# A nanobody interface with an archaeal RNA 2',3'-cyclic phosphodiesterase

Target, RNA 2',3'-cyclic phosphodiesterase from a Candidatus Bathyarchaeota archaeon: MEDVLRVFLAVDFPDGDAKRRVIKVQESLFETDADIKPVEPENLHITLRFLGEIEKDLVERVKVELTKISFQPFNVLFEGVGVFPDLKRINVVWIGIVEGNVELLDLYGKINQALARCGLPPERRGFSPHLTIARVRSRKNIEKLSRRVVELRDVKVGGFVVDSFKLKKSTLTPRGPIYNTLLEVPALK

Starting nanobody (VHH): QVQLVESGGGLVQAGGSLRLSCAASRSTLKILLMGWYRQAPGKQRELVADIFSRGTTLYADSVKGRFTIARDNAKNTAYLQMNSLKPEDTAVYYCNAELGGIDSIQLWGQGTQVTVSS

Computed backbone of the complex, before any changes:
């Protein structure tokens, strides 16, 4: 029996018109014939914090502290395709967040305080929330992908109301990751 | 002059099944997605299911596990298999297709009545 879980904190992307538009963006990336793995619709999310592999006892303590967090619901809006690390070396394709960044940063801060009470130190790098939509598996047609990303730099996909965040477990399978919710923390109201 | 031809509606007892079909006529534009919306009397039209050209599907929560959408790209036809039907599924079901890319053109069928009796 394994004593550790691979876990992260996230806001899940709900079904609706915005998700339909994200899938359209993914389809546009596929037209380049680049070697990319799309994020499956059920796996779309904004990562708040990745915790890595932590012991099950620590997961339980984290759950207790996370339930103490209070936050108001807020809107997020997504616009513009970007990449990590840059257009010459594309590894990750994402859609940017143009509304809700202040609220996400505030929530991130509350999460970091809760995790510090569990002995997990805050991340030292800045928080840069985004929606990952695809990962690049090889350099095949990478120049075509780069041009398509530039064409999509102003695409608007809408958004949703953030009314909860989740602690999620990631299990790697041959077909990709499977995510399971370990805890959902609702916003106030 | 692309047209959507719907079929398969009707009256069925609760717990029963129906299969809707929607065929798009020939088009020079790529059919990006096909799907169904439904509208019950006095309610807003709501998404039921979508299927994209590469097979990605989306379902309304109310139909997950009961309805299945499939697509035959060679025939430009989508199918909605509706199992375990409930009276709450009673509505006019409208086929929807989107042509082109990001700035797509939407097409709607005339609708087909599905009535589920208790």
């Amino acid at each position: 029996m394994e004593d550790v879980l691979r876990v992260f904190l996230a806001v899940d992307f709900p079904d609706g018109d915005a998700k339909r538009r994200v899938i359209k963006v993914q389809e546009s990336l596929f037209e380049t014939d680049a070697d990319i793995k799309p994020v499956e619709p059920e796996n779309l999310h904004i990562t708040l914090r990745f915790l890595g592999e932590i012991e099950k006892d620590l997961v339980e303590r984290v759950k207790v502290e996370l339930t103490k967090i209070s936050f108001q619901p807020f809107n997020v809006l997504f616009e513009g395709v970007g990449v990590f690390p840059d257009l010459k070396r594309i590894n990750v394709v994402w859609i940017g967040i143009v509304e809700g960044n202040v609220e996400l940063l505030d929530l991130y801060g509350k999460i970091n305080q809760a995790l510090a009470r569990c002995g997990l130190p805050p991340e030292r790098r800045g928080f840069s929330p985004h929606l990952t939509i695809a990962r690049v598996r090889s350099r095949k047609n990478i120049e075509k992908l780069s041009r398509r990303v530039v064409e999509l730099r102003d695409v608007k996909v809408g958004g949703f109301v953030v009314d909860s965040f989740k602690l999620k477990k990631s299990t790697l399978t041959p077909r990709g990751p499977i995510y399971n919710t370990l805890l959902e923390v609702p916003a106030l109201k | 002059q692309v047209q959507l031809v719907e079929s398969g509606g009707g009256l069925v007892q609760a717990g029963g099944s129906l299969r809707l079909s929607c065929a798009a006529s020939r088009s020079t534009l790529k059919i990006l997605l096909m799907g169904w919306y439904r509208q019950a009397p006095g309610k807003q039209r709501e998404l039921v299911a979508d299927i994209f050209s590469r097979g990605t599907t989306l379902y309304a929560d109310s139909v997950k596990g009961r309805f299945t959408i499939a697509r035959d790209n060679a025939k430009n036809t989508a199918y909605l298999q509706m199992n375990s039907l409930k009276p709450e599924d009673t509505a006019v079901y409208y086929c929807n297709a989107e042509l082109g890319g990001i700035d797509s053109i939407q097409l709607w069928g005339q609708g087909t009545q599905v009535t589920v009796s208790s």

The site was largely helical, with the target's Arg20, Lys24, Glu27 and Glu31 offering charged partners and its Ile23, Val25, Phe30 and Pro41 offering nonpolar surface. Residues are numbered sequentially along each chain, not by an antibody scheme, and all mutations were in the nanobody. All structures and binding effects described here were computed, not measured in a laboratory. Each candidate was made from and compared with the current lead, initially the starting nanobody.

## CDR2 beside Ile23 and Pro41

The Thr56Arg candidate was predicted to be a worse binder than the current lead. Thr56 had packed against the target's Ile23 and Pro41, whereas the arginine variant could not be placed reliably. A long, charged side chain probably suited this nonpolar patch less well than compact threonine.

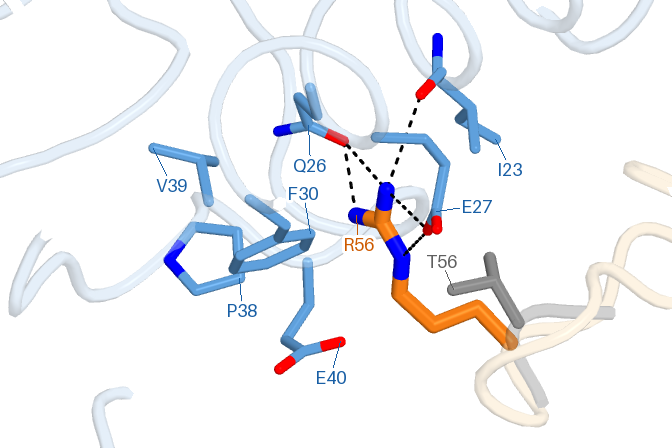
Thr56Arg near the target's Ile23, Glu27 and Phe30, with the old side chain in gray, the new one in orange and target residues in blue. Here and below, any dashes link polar atoms that lie close in one sampled model; a bond that most other predictions lack is treated as absent in the text.

With Leu58Phe, computed binding strength fell sharply. Leu58 had rested against the target's Arg20, Ile23 and Pro41, and no dependable model of the complex emerged with phenylalanine. Both residues are hydrophobic, so the ring's size or shape was the likelier problem.

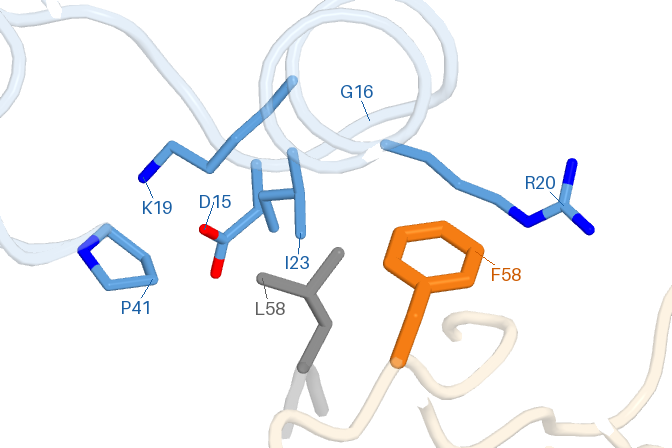
Leu58Phe beside the target's Arg20, Ile23 and Pro41.

## CDR3 and CDR1 near Lys24

Ser104Asn, in CDR3, greatly diminished predicted affinity. Ser104 had only grazed the target's Lys24, and the variant's binding geometry was uncertain. So light a contact did not explain so large a loss.

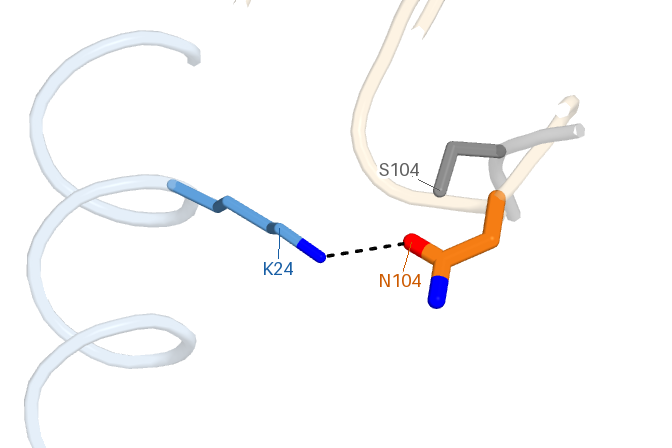
Ser104Asn next to the target's Lys24.

The Leu33Val candidate, altered in CDR1, was modelled as a better binder and became the current lead. Both side chains made only glancing contact with the target's Arg20 and Lys24. The shorter, β-branched valine may have helped set the loop's shape, but the contacts showed no cause.

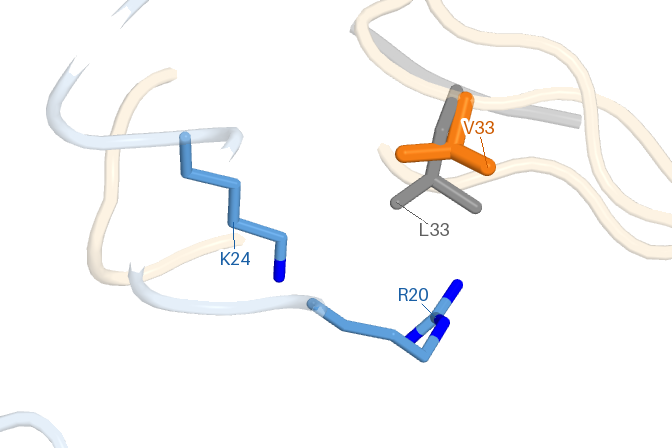
Leu33Val near the target's Arg20 and Lys24.

## CDR2 at Pro41 and CDR3 near Arg20

With Thr56Phe, expected binding strength dropped steeply. Threonine's packing against the target's Ile23 and Pro41 gave way to an ill-defined complex. Since both a charged and an aromatic replacement had fared poorly, limited room was a plausible common cause.

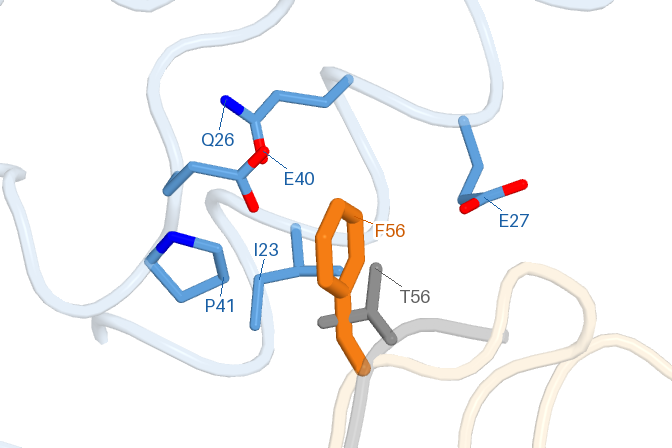
Thr56Phe among the target's Ile23, Glu27 and Pro41.

Gln106Arg, in CDR3, improved predicted affinity and was carried forward. Gln106 had made no stable contact with the target, while Arg106 lay close to the target's Arg20. Neighbouring positive charges ordinarily repel, so this contact did not account for the gain.

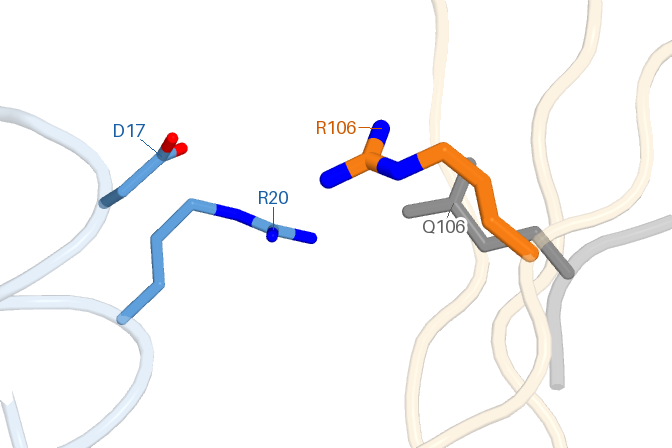
Gln106Arg near the target's Asp17 and Arg20.

## CDR2 facing Glu27 and Arg20

The Ser53Tyr candidate was predicted to be a better binder and took over as the current lead. Ser53 had formed a hydrogen bond with the target's Glu27, which Tyr53 merely brushed. That bond was evidently dispensable in the model, although the source of the improvement was unclear.

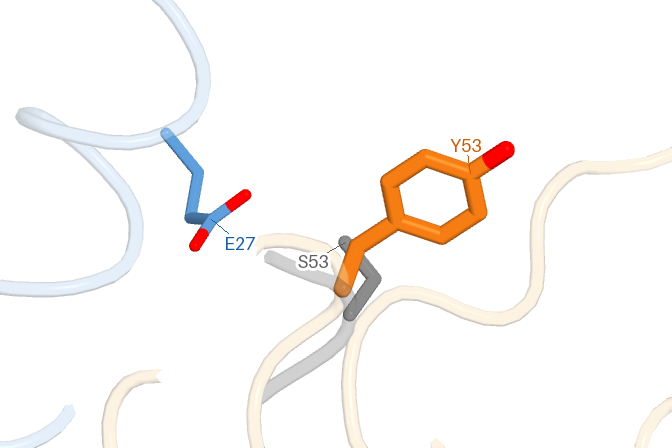
Ser53Tyr beside the target's Glu27.

With Phe52Asn, modelled binding strength declined severely. Phe52 had lain against the target's Arg20, Ile23 and Glu27, and the variant had no well-supported placement. A small polar amide probably could not replace a ring covering isoleucine and the aliphatic stems of its charged neighbours.

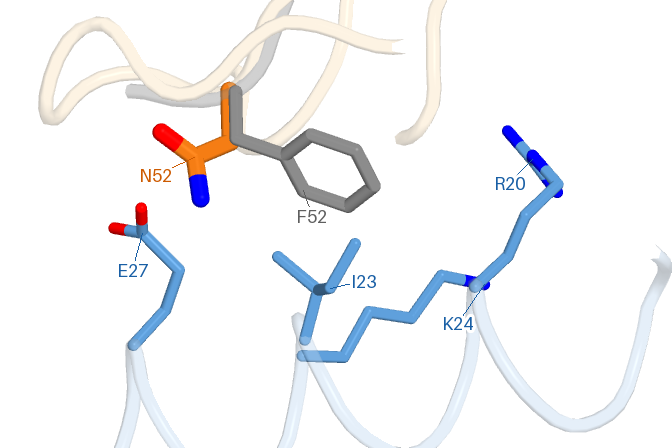
Phe52Asn, with the variant laid onto the earlier design's pose, beside the target's Arg20, Ile23, Lys24 and Glu27.

Asp50Pro greatly reduced computed affinity. Asp50 had formed a salt bridge with the target's Arg20, and with proline the complex could not be modelled with confidence. Proline removed the negative charge and may also have distorted the backbone, two effects this candidate could not separate.

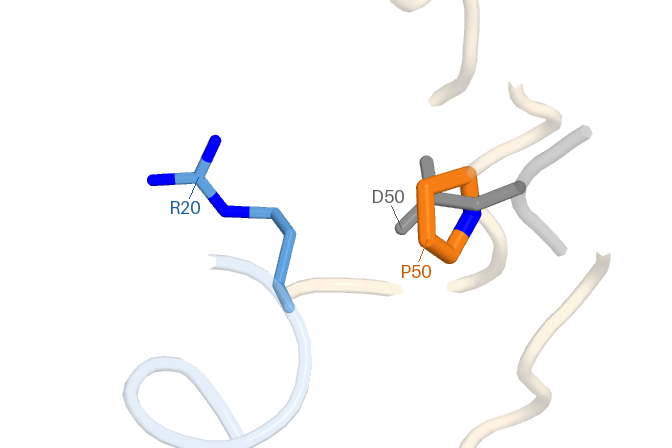
Asp50Pro opposite the target's Arg20.

## Contacts around Lys24 and Ile23

The Ser104Thr candidate was predicted to be about as good a binder as the current lead and was not adopted. By this stage Ser104 formed a hydrogen bond with the target's Lys24. Threonine kept that bond and added packing against the same lysine, without clear benefit. Together with the earlier asparagine result, this suggested a preference for a small hydroxyl side chain.

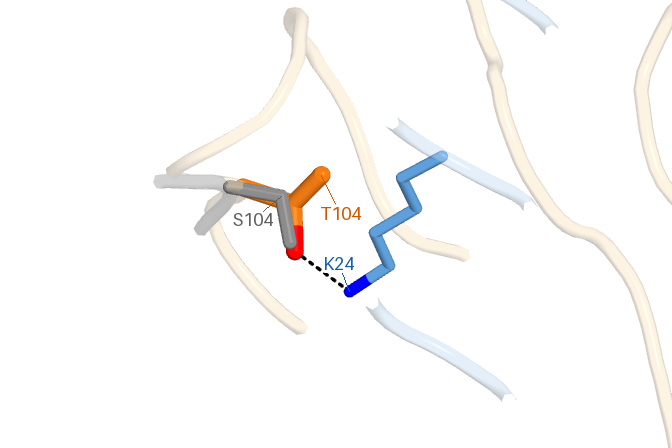
Ser104Thr next to the target's Lys24.

With Leu58Ser, predicted binding strength shrank drastically. Leu58 had covered the target's Ile23 and Pro41, while serine left the nanobody's position unresolved. Serine was probably too small and polar for this surface, just as phenylalanine had appeared too bulky or rigid.

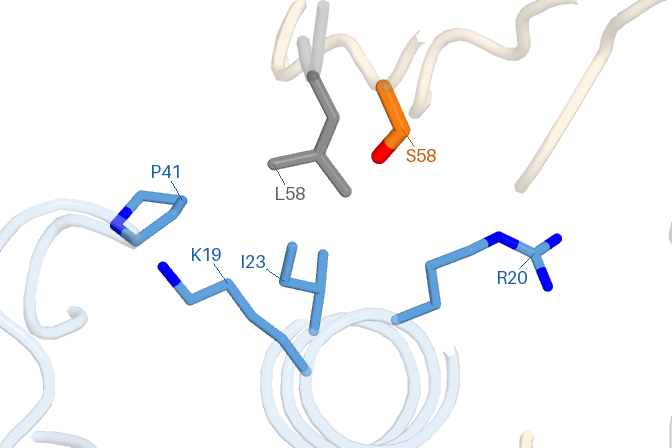
Leu58Ser near the target's Arg20, Ile23 and Pro41.

Val33Leu, which restored the original residue, strongly diminished expected affinity. Valine's faint contacts with the target's Arg20 and Lys24 disappeared, and leucine made no persistent ones. These differences seemed too minor to explain the loss, but valine had now been favored in two backgrounds.

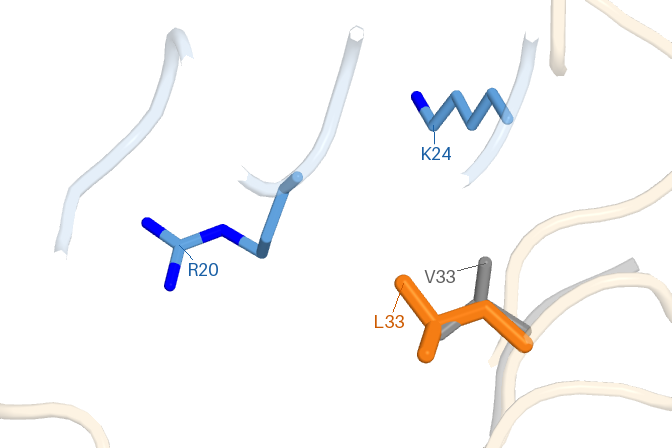
Val33Leu near the target's Arg20 and Lys24.

## CDR1 and CDR2 along the Lys24–Glu31 stretch

The Lys30Tyr candidate, altered in CDR1, was computed to be a worse binder than the current lead. Lysine's salt bridge with the target's Glu31 became a hydrogen bond from tyrosine. The neutral partner probably compensated only partly for the lost charge pairing.

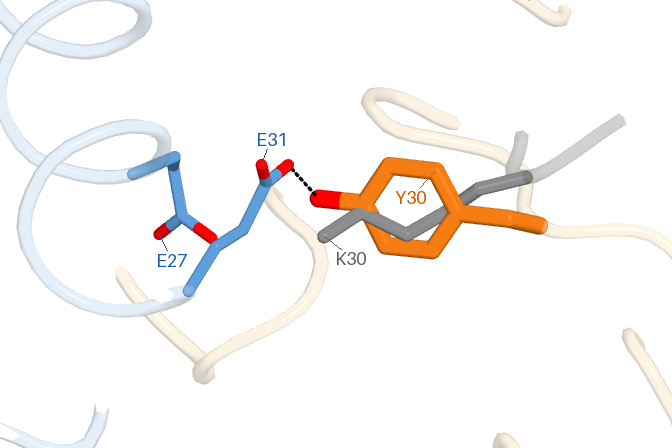
Lys30Tyr beside the target's Glu27 and Glu31.

With Phe52Trp, predicted binding strength fell substantially. Phenylalanine had fitted against the target's Arg20, Ile23 and Glu27, but tryptophan yielded no trustworthy arrangement. Aromatic character alone was therefore insufficient, and the asparagine and tryptophan results together suggested a closely sized nonpolar fit.

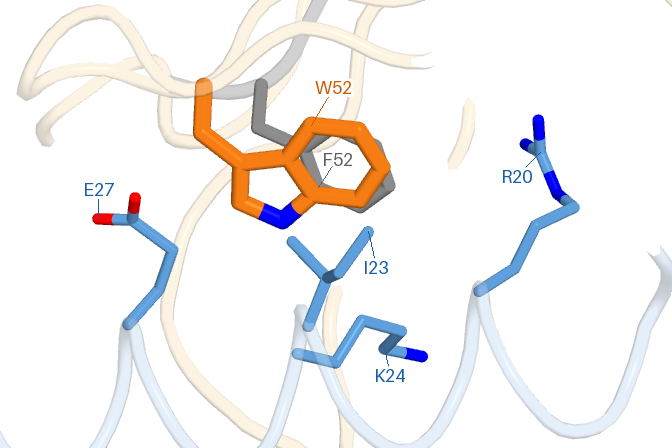
Phe52Trp among the target's Arg20, Ile23, Lys24 and Glu27.

Leu32Ile in CDR1 and Arg54Ser in CDR2, made together, improved modelled affinity and were both kept. Ile32 packed against the target's Lys24 and Glu27, as leucine had. Ser54 preserved arginine's backbone hydrogen bond to Glu27 and its contact with Phe30, but exchanged packing on Glu27 for a side-chain hydrogen bond. That bond may have helped, although neither mutation was tested alone.

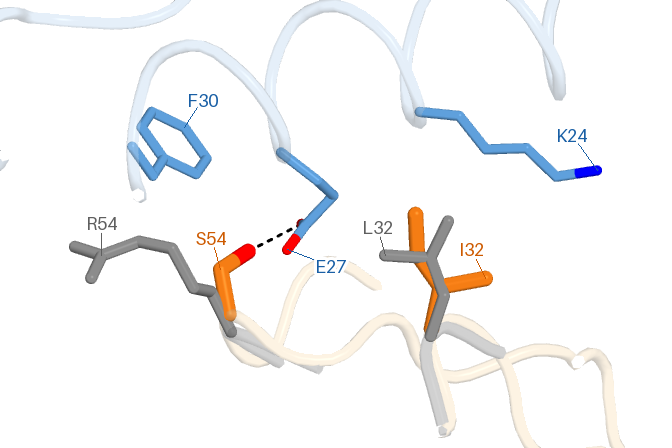
Leu32Ile and Arg54Ser beside the target's Lys24, Glu27 and Phe30.

## The resulting complex

The best design overall carried Leu32Ile, Leu33Val, Ser53Tyr, Arg54Ser and Gln106Arg. It was predicted to bind far better than the starting nanobody, and its interface was modelled with confidence.

Final nanobody: QVQLVESGGGLVQAGGSLRLSCAASRSTLKIIVMGWYRQAPGKQRELVADIFYSGTTLYADSVKGRFTIARDNAKNTAYLQMNSLKPEDTAVYYCNAELGGIDSIRLWGQGTQVTVSS

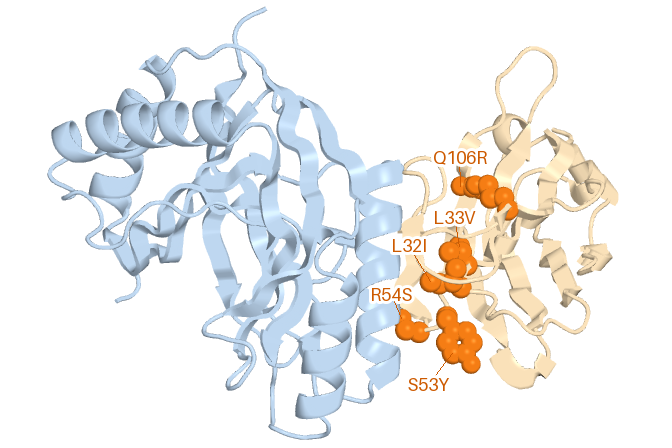
The whole final complex, with the target in pale blue, the nanobody in pale orange and side chains that differ from the start as orange spheres.

## What the target asked of a binder

The predictions favored closely fitted CDR2 side chains over the target's Ile23: phenylalanine at nanobody position 52 and, reaching Pro41 as well, compact threonine at 56 and leucine at 58. Larger residues were disfavored at all three positions, as were small polar ones at 52 and 58.

Around this patch they favored complementary charge, with the nanobody's Asp50 opposite Arg20 and its Lys30 opposite Glu31. The final model also paired the nanobody's Glu98 with Arg20 and Lys24 and its Asp103 with Arg21, and packed its Ile102 against Lys24, Val25 and Val155, although these positions were never varied.

Elsewhere in the nanobody, the models preferred serine or threonine at 104 to hydrogen-bond with Lys24, and Ile32 with Ser54 as a pair beside Glu27. They also favored Val33, Tyr53 and Arg106, for reasons the contacts did not reveal. Beyond the CDR2 patch, the predictions argued against proline at 50, asparagine at 104, leucine at 33 and, less strongly, tyrosine at 30.